# Fitting a minibinder to a polar, aromatic patch of acylphosphatase

A protein surface that mixes positive charges, tyrosine rings and exposed backbone poses an awkward chemical problem. Its polar groups are already comfortable in water, so a binder that covers them has to replace the hydrogen bonds it takes away. Here that surface belonged to an acylphosphatase from Tremellomycetes, and the binder was a helical protein of 92 residues. All structures and binding effects described here were computed, and none was measured.

Target sequence: MGNDLIHYKVTGEVQGVNFRYYTQKEGNKLGLRGWVRNERDSSVEGVAAGPADKVKEFRVYLQKGPSAATVEKLHLVSEKHDASEEEISKALGGGSKGYEVR

Starting binder: MKKFNLRKLVRGFGSLRERLVRRAVASGDEDFDFDDFSDAAFYILEAYLKEHGVEDEDELERLMEEFRVLFVAYHKRRFEELLARLRAEAAQ

The two are predicted to dock like this:
């Protein structure tokens, strides 16, 4: 019973539209651990960990984004199936119990 | 049906803008930007709307989107000017 772990980057018109706010709400709704942040290159970057079907649903969300956003591409920087808790903890930077904005 | 004066609510976030910008400058947070301010406002507005009877998710989404448009129109330039001014003063 393993968890999937993704490291993602979303490009397009994705900052200035409360992308992080809505992404946090979706991540928590799906019971995922992770984080989302704005990057200086105008992308939105993050990590998500949890059951494979929920991570898949989260990826579908990220391809759309909030209504004000225009997502051009979801980039999976990395994807790991059956990630260990050590790998997830490392990606979270010491452990988040839910989905948070950084 | 609840009726909200969204323009008045938007203007009421002026004090939050002042507090957050001053805090960011005082702490040297160079990554603080308009999205940080608007996200904070969104959490407050969502709580306010729910507390005042907005329970339907579609109605909540509609109000939040209408607020976003007005919020950007009113605060973005004011935010950028304040932040730039205070950062310049702190660098002296």
């Amino acid at each position: 019973m393993g968890n999937d772990l993704i490291h993602y980057k979303v490009t397009g018109e994705v900052q200035g539209v409360n992308f992080r706010y809505y992404t946090q709400k979706e991540g928590n709704k799906l019971g995922l651990r992770g984080w989302v942040r704005n990057e200086r290159d105008s992308s939105v970057e993050g990590v998500a960990a949890g059951p494979a079907d929920k991570v898949k649903e989260f990826r579908v969300y990220l391809q759309k984004g909030p209504s004000a956003a225009t997502v051009e591409k979801l980039h999976l920087v990395s994807e790991k199936h059956d990630a260990s808790e050590e790998e997830i903890s490392k990606a979270l930077g010491g452990g988040s119990k839910g989905y948070e904005v950084r | 049906m609840k009726k909200f004066n969204l323009r008045k609510l938007v203007r009421g976030f002026g004090s939050l803008r002042e507090r957050l910008v001053r805090r960011a400058v005082a702490s040297g947070d160079e990554d603080f930007d308009f999205d940080d301010f608007s996200d904070a406002a969104f959490y407050i507005l969502e709580a306010y709307l729910k507390e005042h009877g907005v329970e339907d998710e579609d109605e909540l989404e509609r109000l939040m989107e209408e607020f976003r448009v007005l919020f950007v129109a009113y605060h973005k330039r004011r935010f950028e000017e304040l932040l730039a001014r205070l950062r310049a003063e702190a660098a002296q």

Each design was made from the parent sequence, meaning the best so far, and compared with it. Residues belong to the binder unless identified as the target's.

## Helix 2 and the loop before it

The first design paired Asp33→Glu with Lys50→Arg. Asp33, in the loop, only grazed target Arg20 and Asn38, while Lys50 on helix 2 sat near the like charge of target Lys25. The pair was predicted to favor complex formation, and both mutations entered the parent sequence. Glu33 hydrogen-bonded to target Asn38, whereas Arg50 remained beside the same positive charge. Glutamate's extra reach is a plausible explanation, although neither mutation was tried alone.

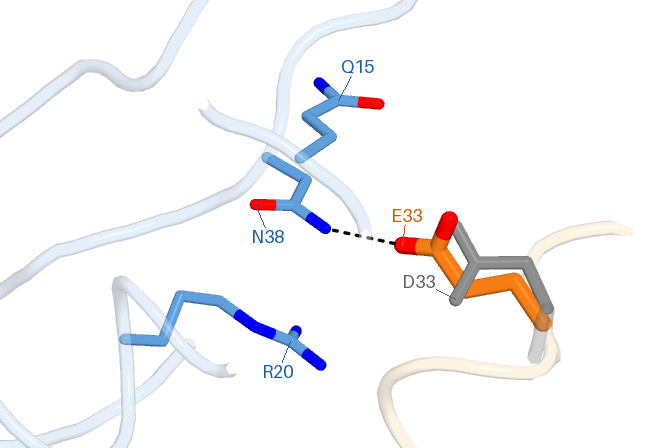
Asp33→Glu beside target Gln15, Arg20 and Asn38, with the old side chain in gray, the new one in orange and target residues in blue. Here and below, any dashes link polar atoms that lie close in one sampled model; the text goes by what most predictions agree on, which may be fewer bonds.

The binder was next altered by Phe42→His, at a helix 2 ring that rested against target Asn18, Tyr21 and Tyr22. Its modelled grip loosened, so Phe42 stayed. Histidine still touched target Asn18 and Tyr21, even hydrogen-bonding to the asparagine, but lost target Tyr22, and Arg68 came away from target Val17. The larger, less polar phenyl ring probably covered this patch better.

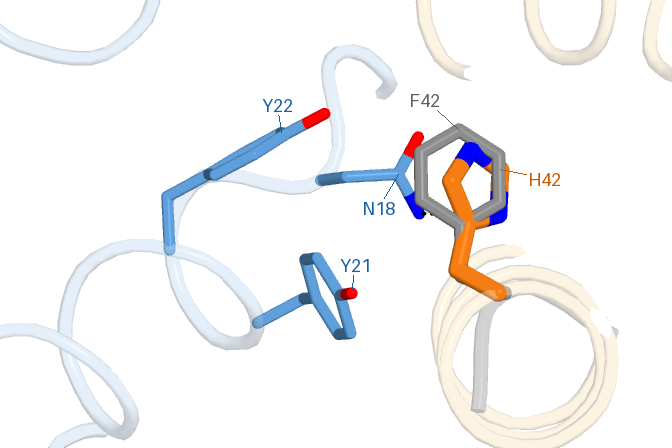
Phe42→His with target Asn18, Tyr21 and Tyr22.

Asp36→Gln and Glu46→Asp changed two acids on helix 2. Asp36 formed a salt bridge with target Arg20, and Glu46 formed one with target Lys25 while hydrogen-bonding to target Tyr21. Introducing the pair sharply lowered predicted affinity, and it was dropped. Gln36 hardly reached the arginine, but Asp46 kept its partners. That suggests the lost charge pair was costly, though shortening residue 46 may also have mattered.

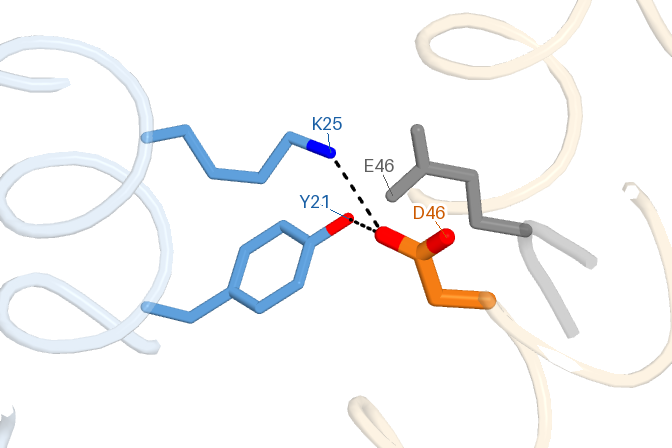
Glu46→Asp with target Tyr21 and Lys25.

Another design combined Asp35→Glu, Phe42→Pro and Glu65→Met. On helix 2, Asp35 hydrogen-bonded to target Asn38 and the backbone of target Gly16, and its own backbone bonded to target Arg20. Phe42 lay against the target tyrosines, and Glu65 on helix 3 brushed target Ser67 and Ala68. The calculation placed this design far below the parent sequence, which was retained. No reliable bound arrangement emerged. Proline within a helix is a natural suspect because it breaks backbone hydrogen bonding, but its share of the damage was not isolated.

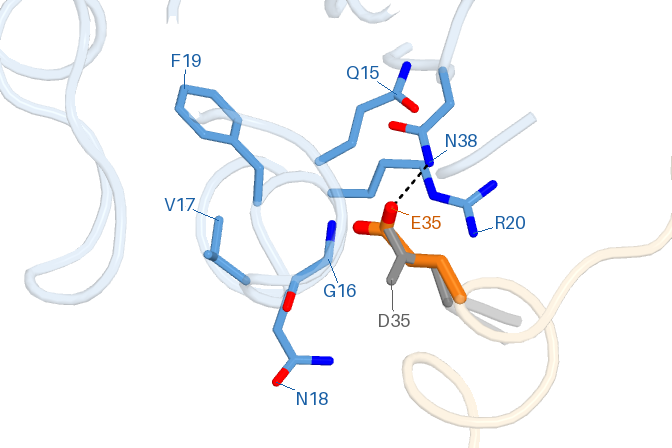
Asp35→Glu with the target stretch from Gln15 to Arg20, and target Asn38.

Asp35→Leu changed only the aspartate that bonded to target Gly16, Arg20 and Asn38. With it, the binder was predicted to bind far less tightly, and Asp35 was kept. The complex could not be modelled with confidence. Leucine branches much as aspartate does, but its side chain cannot accept hydrogen bonds, so it probably left the target's polar groups without a partner.

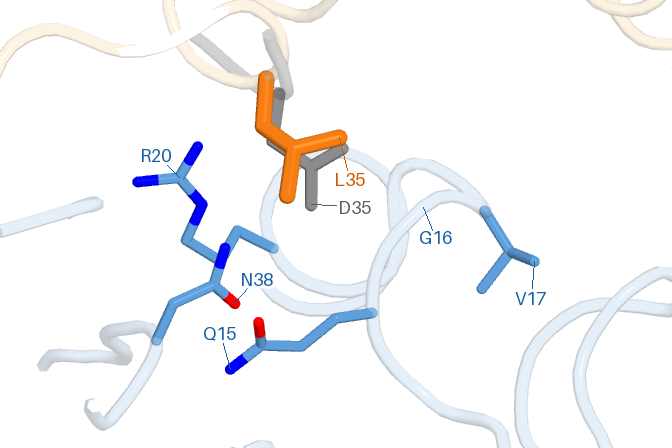
Asp35→Leu with target Gln15, Gly16, Val17, Arg20 and Asn38.

## Helix 3 and the target's tyrosines

Met64→Tyr replaced a helix 3 side chain that leaned on target Tyr21. The mutation was expected to strongly disfavor complex formation and was set aside. Tyr64 lay against target Tyr22 instead. A rigid ring may have been unable to settle where flexible methionine had, although the change of partner alone hardly explains so large a loss.

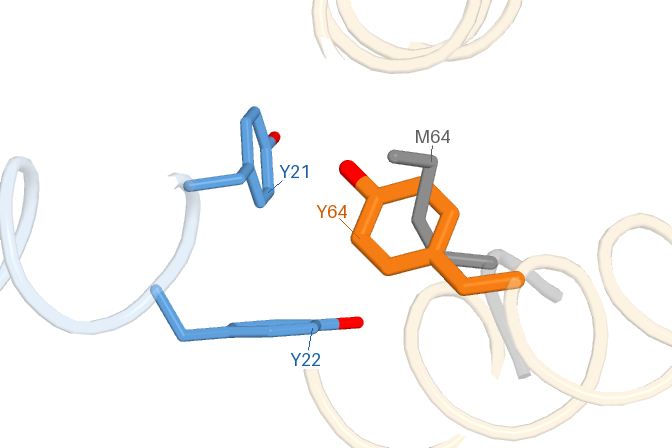
Met64→Tyr with target Tyr21 and Tyr22.

The binder then received Glu33→Asn, Met64→Trp and Arg68→Lys. Glu33 had bonded to target Asn38, Met64 had touched target Tyr21, and Arg68 on helix 3 had rested on target Val17 and Ala68. The predicted grip became much looser, and none of these was kept. There was no trustworthy pose to inspect. Trouble with another bulky ring at position 64 would fit the tyrosine result, but the other mutations could have contributed.

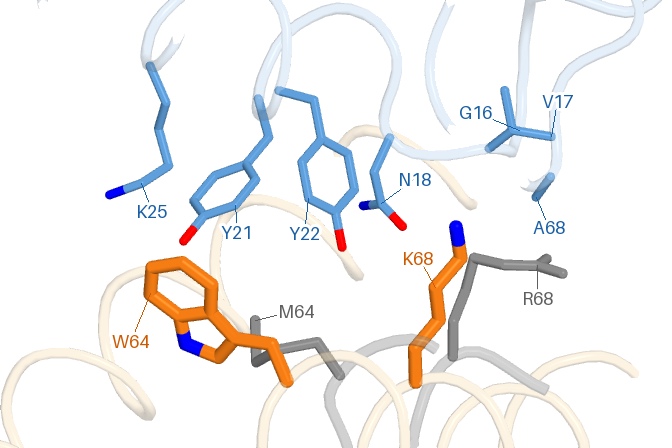
Arg68→Lys and Met64→Trp amid target residues including Val17, Tyr21, Tyr22 and Ala68.

Met64→Gln put an amide in place of the methionine that contacted target Tyr21. Introducing it raised the computed affinity, and Gln64 joined the parent sequence. Glutamine preserved that packing and hydrogen-bonded to target Tyr21 and Tyr22. Nearby, Glu61 now lay against target Tyr22, and Glu65 hydrogen-bonded to it. Tyrosine offers both a ring and a hydroxyl, and a slender chain with a polar tip likely suited both.

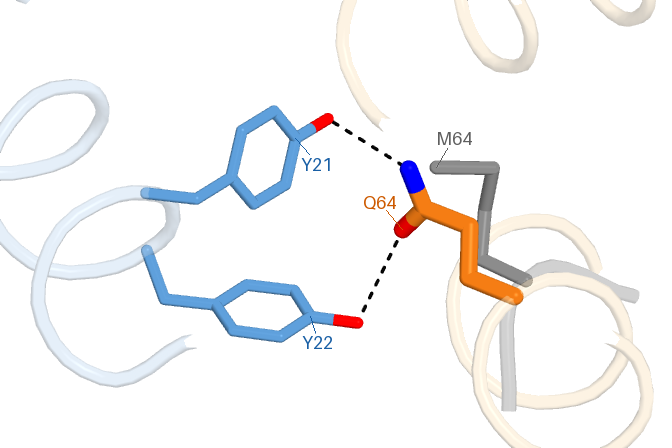
Met64→Gln with target Tyr21 and Tyr22.

Glu61→Lys reversed a charge on helix 3, where the glutamate touched target Tyr22 and bonded to the side chain and backbone of target Ser67. The prediction put it about level with the parent sequence, which stayed unchanged. Lys61 found no lasting partner, and Glu65 lost its bond to target Tyr22. Those contacts apparently added little net stability, perhaps because water could replace them.

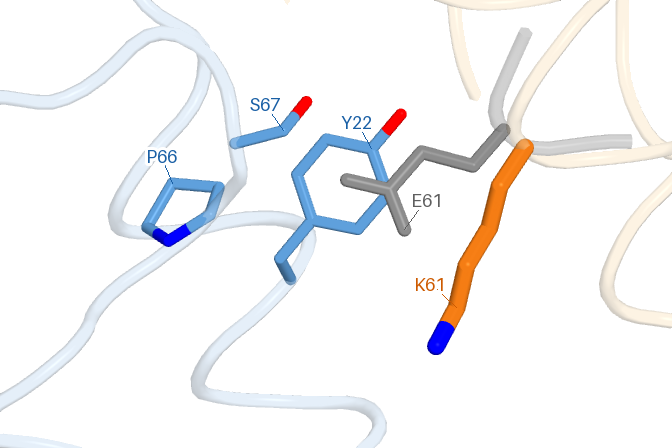
Glu61→Lys with target Tyr22, Pro66 and Ser67.

## Charged and polar contacts across the site

Asp36→Met, Glu46→Trp and Arg50→Asp came together on helix 2. Asp36 had paired with target Arg20, Glu46 had engaged target Tyr21 and Lys25, and Arg50 had sat near that lysine. The modelled binder appeared to bind far less tightly, so the design was discarded. Its placement on the target was uncertain. Removing the salt bridges probably outweighed any relief of repulsion at position 50.

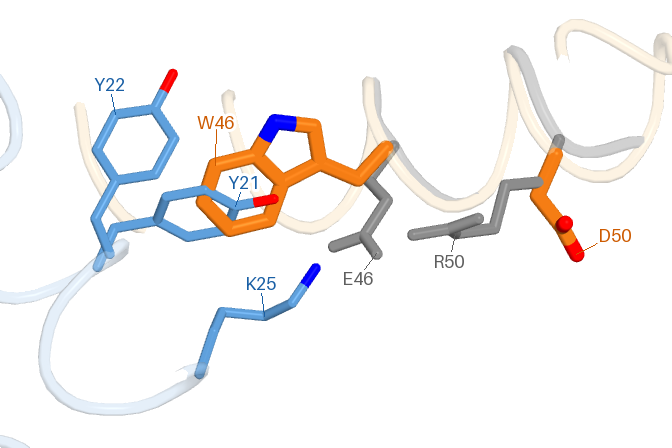
Glu46→Trp and Arg50→Asp, laid onto the parent's pose, with target Tyr21, Tyr22 and Lys25.

On helix 3, Glu61→Lys was combined with Glu65→Asp and Arg68→His. Glu61 had contacted target Tyr22 and Ser67, Glu65 had bonded to that tyrosine, and Arg68 had rested on target Val17. The set was predicted to strongly disfavor complex formation and went no further. Lys61 and Asp65 bonded to target Ser67, and His68 to the backbone of target Gly16 while still touching the valine, but Gln64 lost its packing against target Tyr21. Since Glu61→Lys alone had been about neutral, the other mutations or the combination were likely responsible.

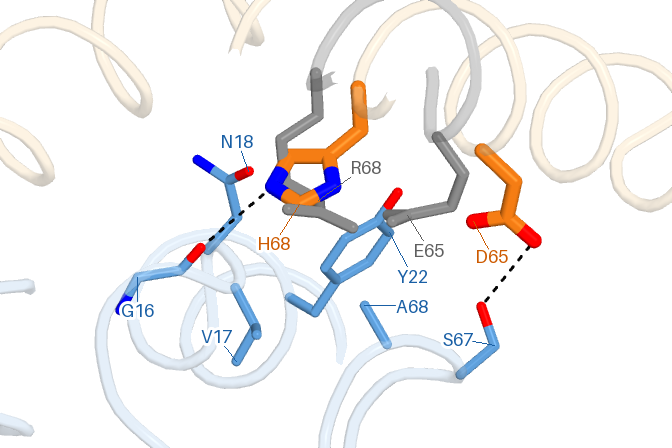
Arg68→His and Glu65→Asp amid target residues including Gly16, Val17, Tyr22 and Ser67.

Asp31→Glu, Asp36→Glu and Glu46→Leu altered the residues that formed salt bridges with target Arg40, Arg20 and Lys25, respectively. The computed grip weakened greatly, and the parent sequence stood. No dependable complex was obtained. Leucine removed a charge and the longer acids may have misplaced theirs, but these effects could not be separated.

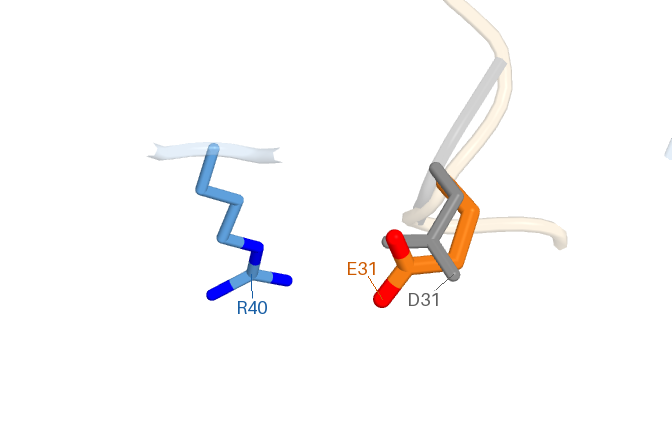
Asp31→Glu, laid onto the parent's pose, with target Arg40.

Val10→Ala changed a helix 1 residue with no stable target contact, and Ser38→Gln changed a helix 2 residue bonded to target Asn18. Introducing both left predicted affinity about the same, and neither was adopted. Ala10 stayed out of contact, while Gln38 kept the bond, packed against the asparagine and reached the backbone of target Gly16. The cost of ordering a longer side chain may have cancelled those gains.

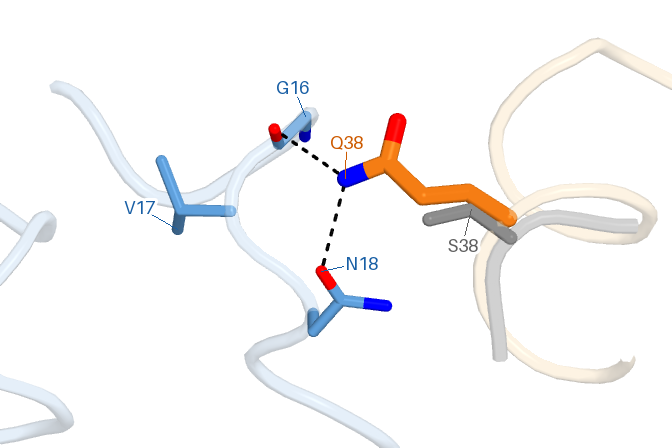
Ser38→Gln with target Gly16, Val17 and Asn18.

## Helices 2 and 3 together

The next design carried Phe34→Trp, His52→Arg and Glu65→Asn. Phe34 and His52, on helix 2, had no persistent target contact, while Glu65 bonded to target Tyr22. The calculation placed it above the parent sequence, and all three mutations were carried forward. Trp34 and Arg52 also lacked steady partners on the target, and Asn65 bonded to target Ser67. Elsewhere, Glu57 gained a salt bridge with target Lys25, and Arg68 bonded to target Asn18 and the backbone of target Val17. Helix 3 may have seated better, but no single mutation can be credited.

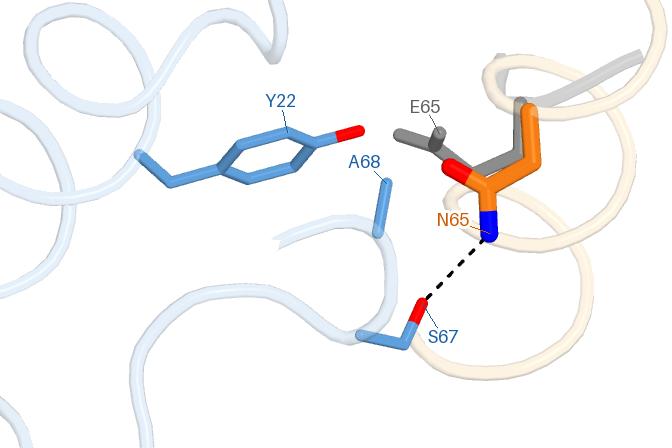
Glu65→Asn with target Tyr22, Ser67 and Ala68.

Glu46→Ile, Glu61→Asp and Gln64→Glu followed. Glu46 had engaged target Tyr21 and Lys25, Glu61 target Tyr22 and Ser67, and Gln64 both tyrosines. With these mutations the binder was expected to bind much less tightly, and they were rejected. Ile46 only skimmed target Tyr21, while Asp61 and Glu64 both paired with target Lys25 and left target Tyr22. Farther away, Asp35 lost its bonds to target Arg20 and Asn38. The binder seems to have shifted, gaining salt bridges at the expense of its wider fit.

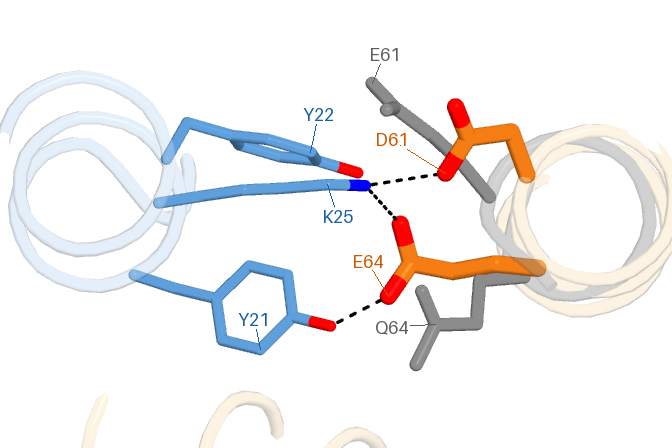
Gln64→Glu and Glu61→Asp with target Tyr21, Tyr22 and Lys25, with the parent binder laid onto the new pose.

The binder was also altered by Asp35→Glu, Phe42→Trp and Leu60→Arg. Asp35 had bonded to target Gly16, Arg20 and Asn38, Phe42 had covered target Asn18 and the tyrosines, and Leu60 on helix 3 had grazed target Lys25. The predicted grip loosened sharply, leaving the parent sequence in place. Glu35 and Trp42 kept their partners and added hydrogen bonds, while Arg60 made no stable contact. However, Asp31 lost its salt bridge with target Arg40, and Asp39 its packing against target Tyr21. The larger side chains may have pushed these residues out of position.

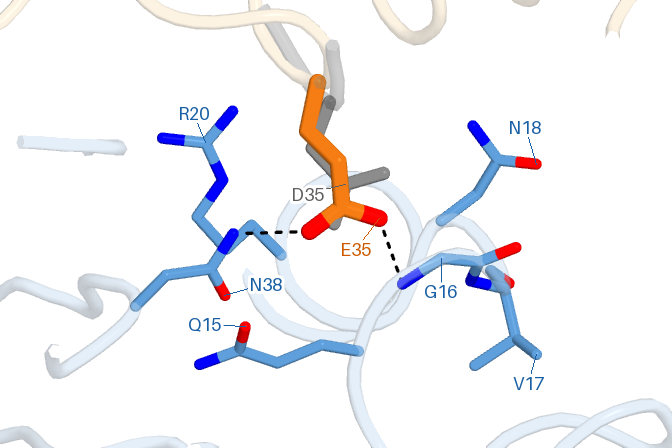
Asp35→Glu with target Gln15, Gly16, Val17, Asn18, Arg20 and Asn38.

## The whole interface

The best design carried Asp33→Glu, Phe34→Trp, Lys50→Arg, His52→Arg, Met64→Gln and Glu65→Asn. Its predicted binding was far better than that of the starting binder, and its interface was modelled with confidence.

Final binder: MKKFNLRKLVRGFGSLRERLVRRAVASGDEDFEWDDFSDAAFYILEAYLRERGVEDEDELERLQNEFRVLFVAYHKRRFEELLARLRAEAAQ

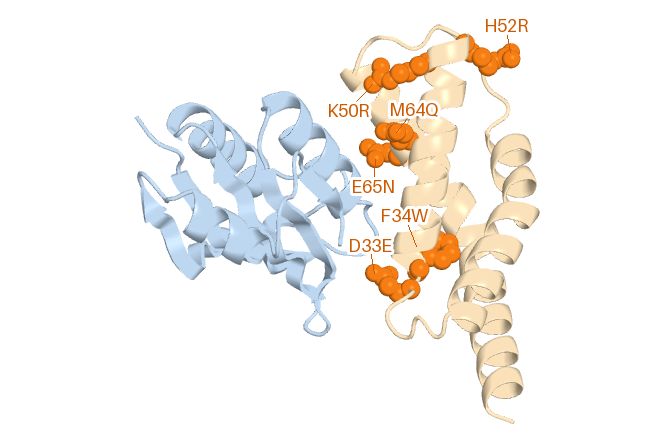
The final complex, with the target in pale blue, the binder in pale orange and side chains that differ from the start as orange spheres.

The predictions favored acids facing the target's positive charges: Asp31 for target Arg40, Asp36 and Asp39 for target Arg20, and Glu46 and Glu57 for target Lys25. That support came from modelled contacts and combined mutations. Single mutations spoke more directly for a small hydrogen-bonding acid at position 35, a phenyl ring at 42 and a flexible, neutral amide at 64. Tyr43 and Arg68 added packing and hydrogen bonds, while positions 38 and 61 tolerated some change.

The computed results argued against aromatic bulk at 64, leucine at 35 and histidine at 42, and against combinations that removed or resized the acids at 35, 36 and 46. Extra contacts alone were no guarantee of improvement. The favored designs added polar partners while leaving the helix 2 network intact.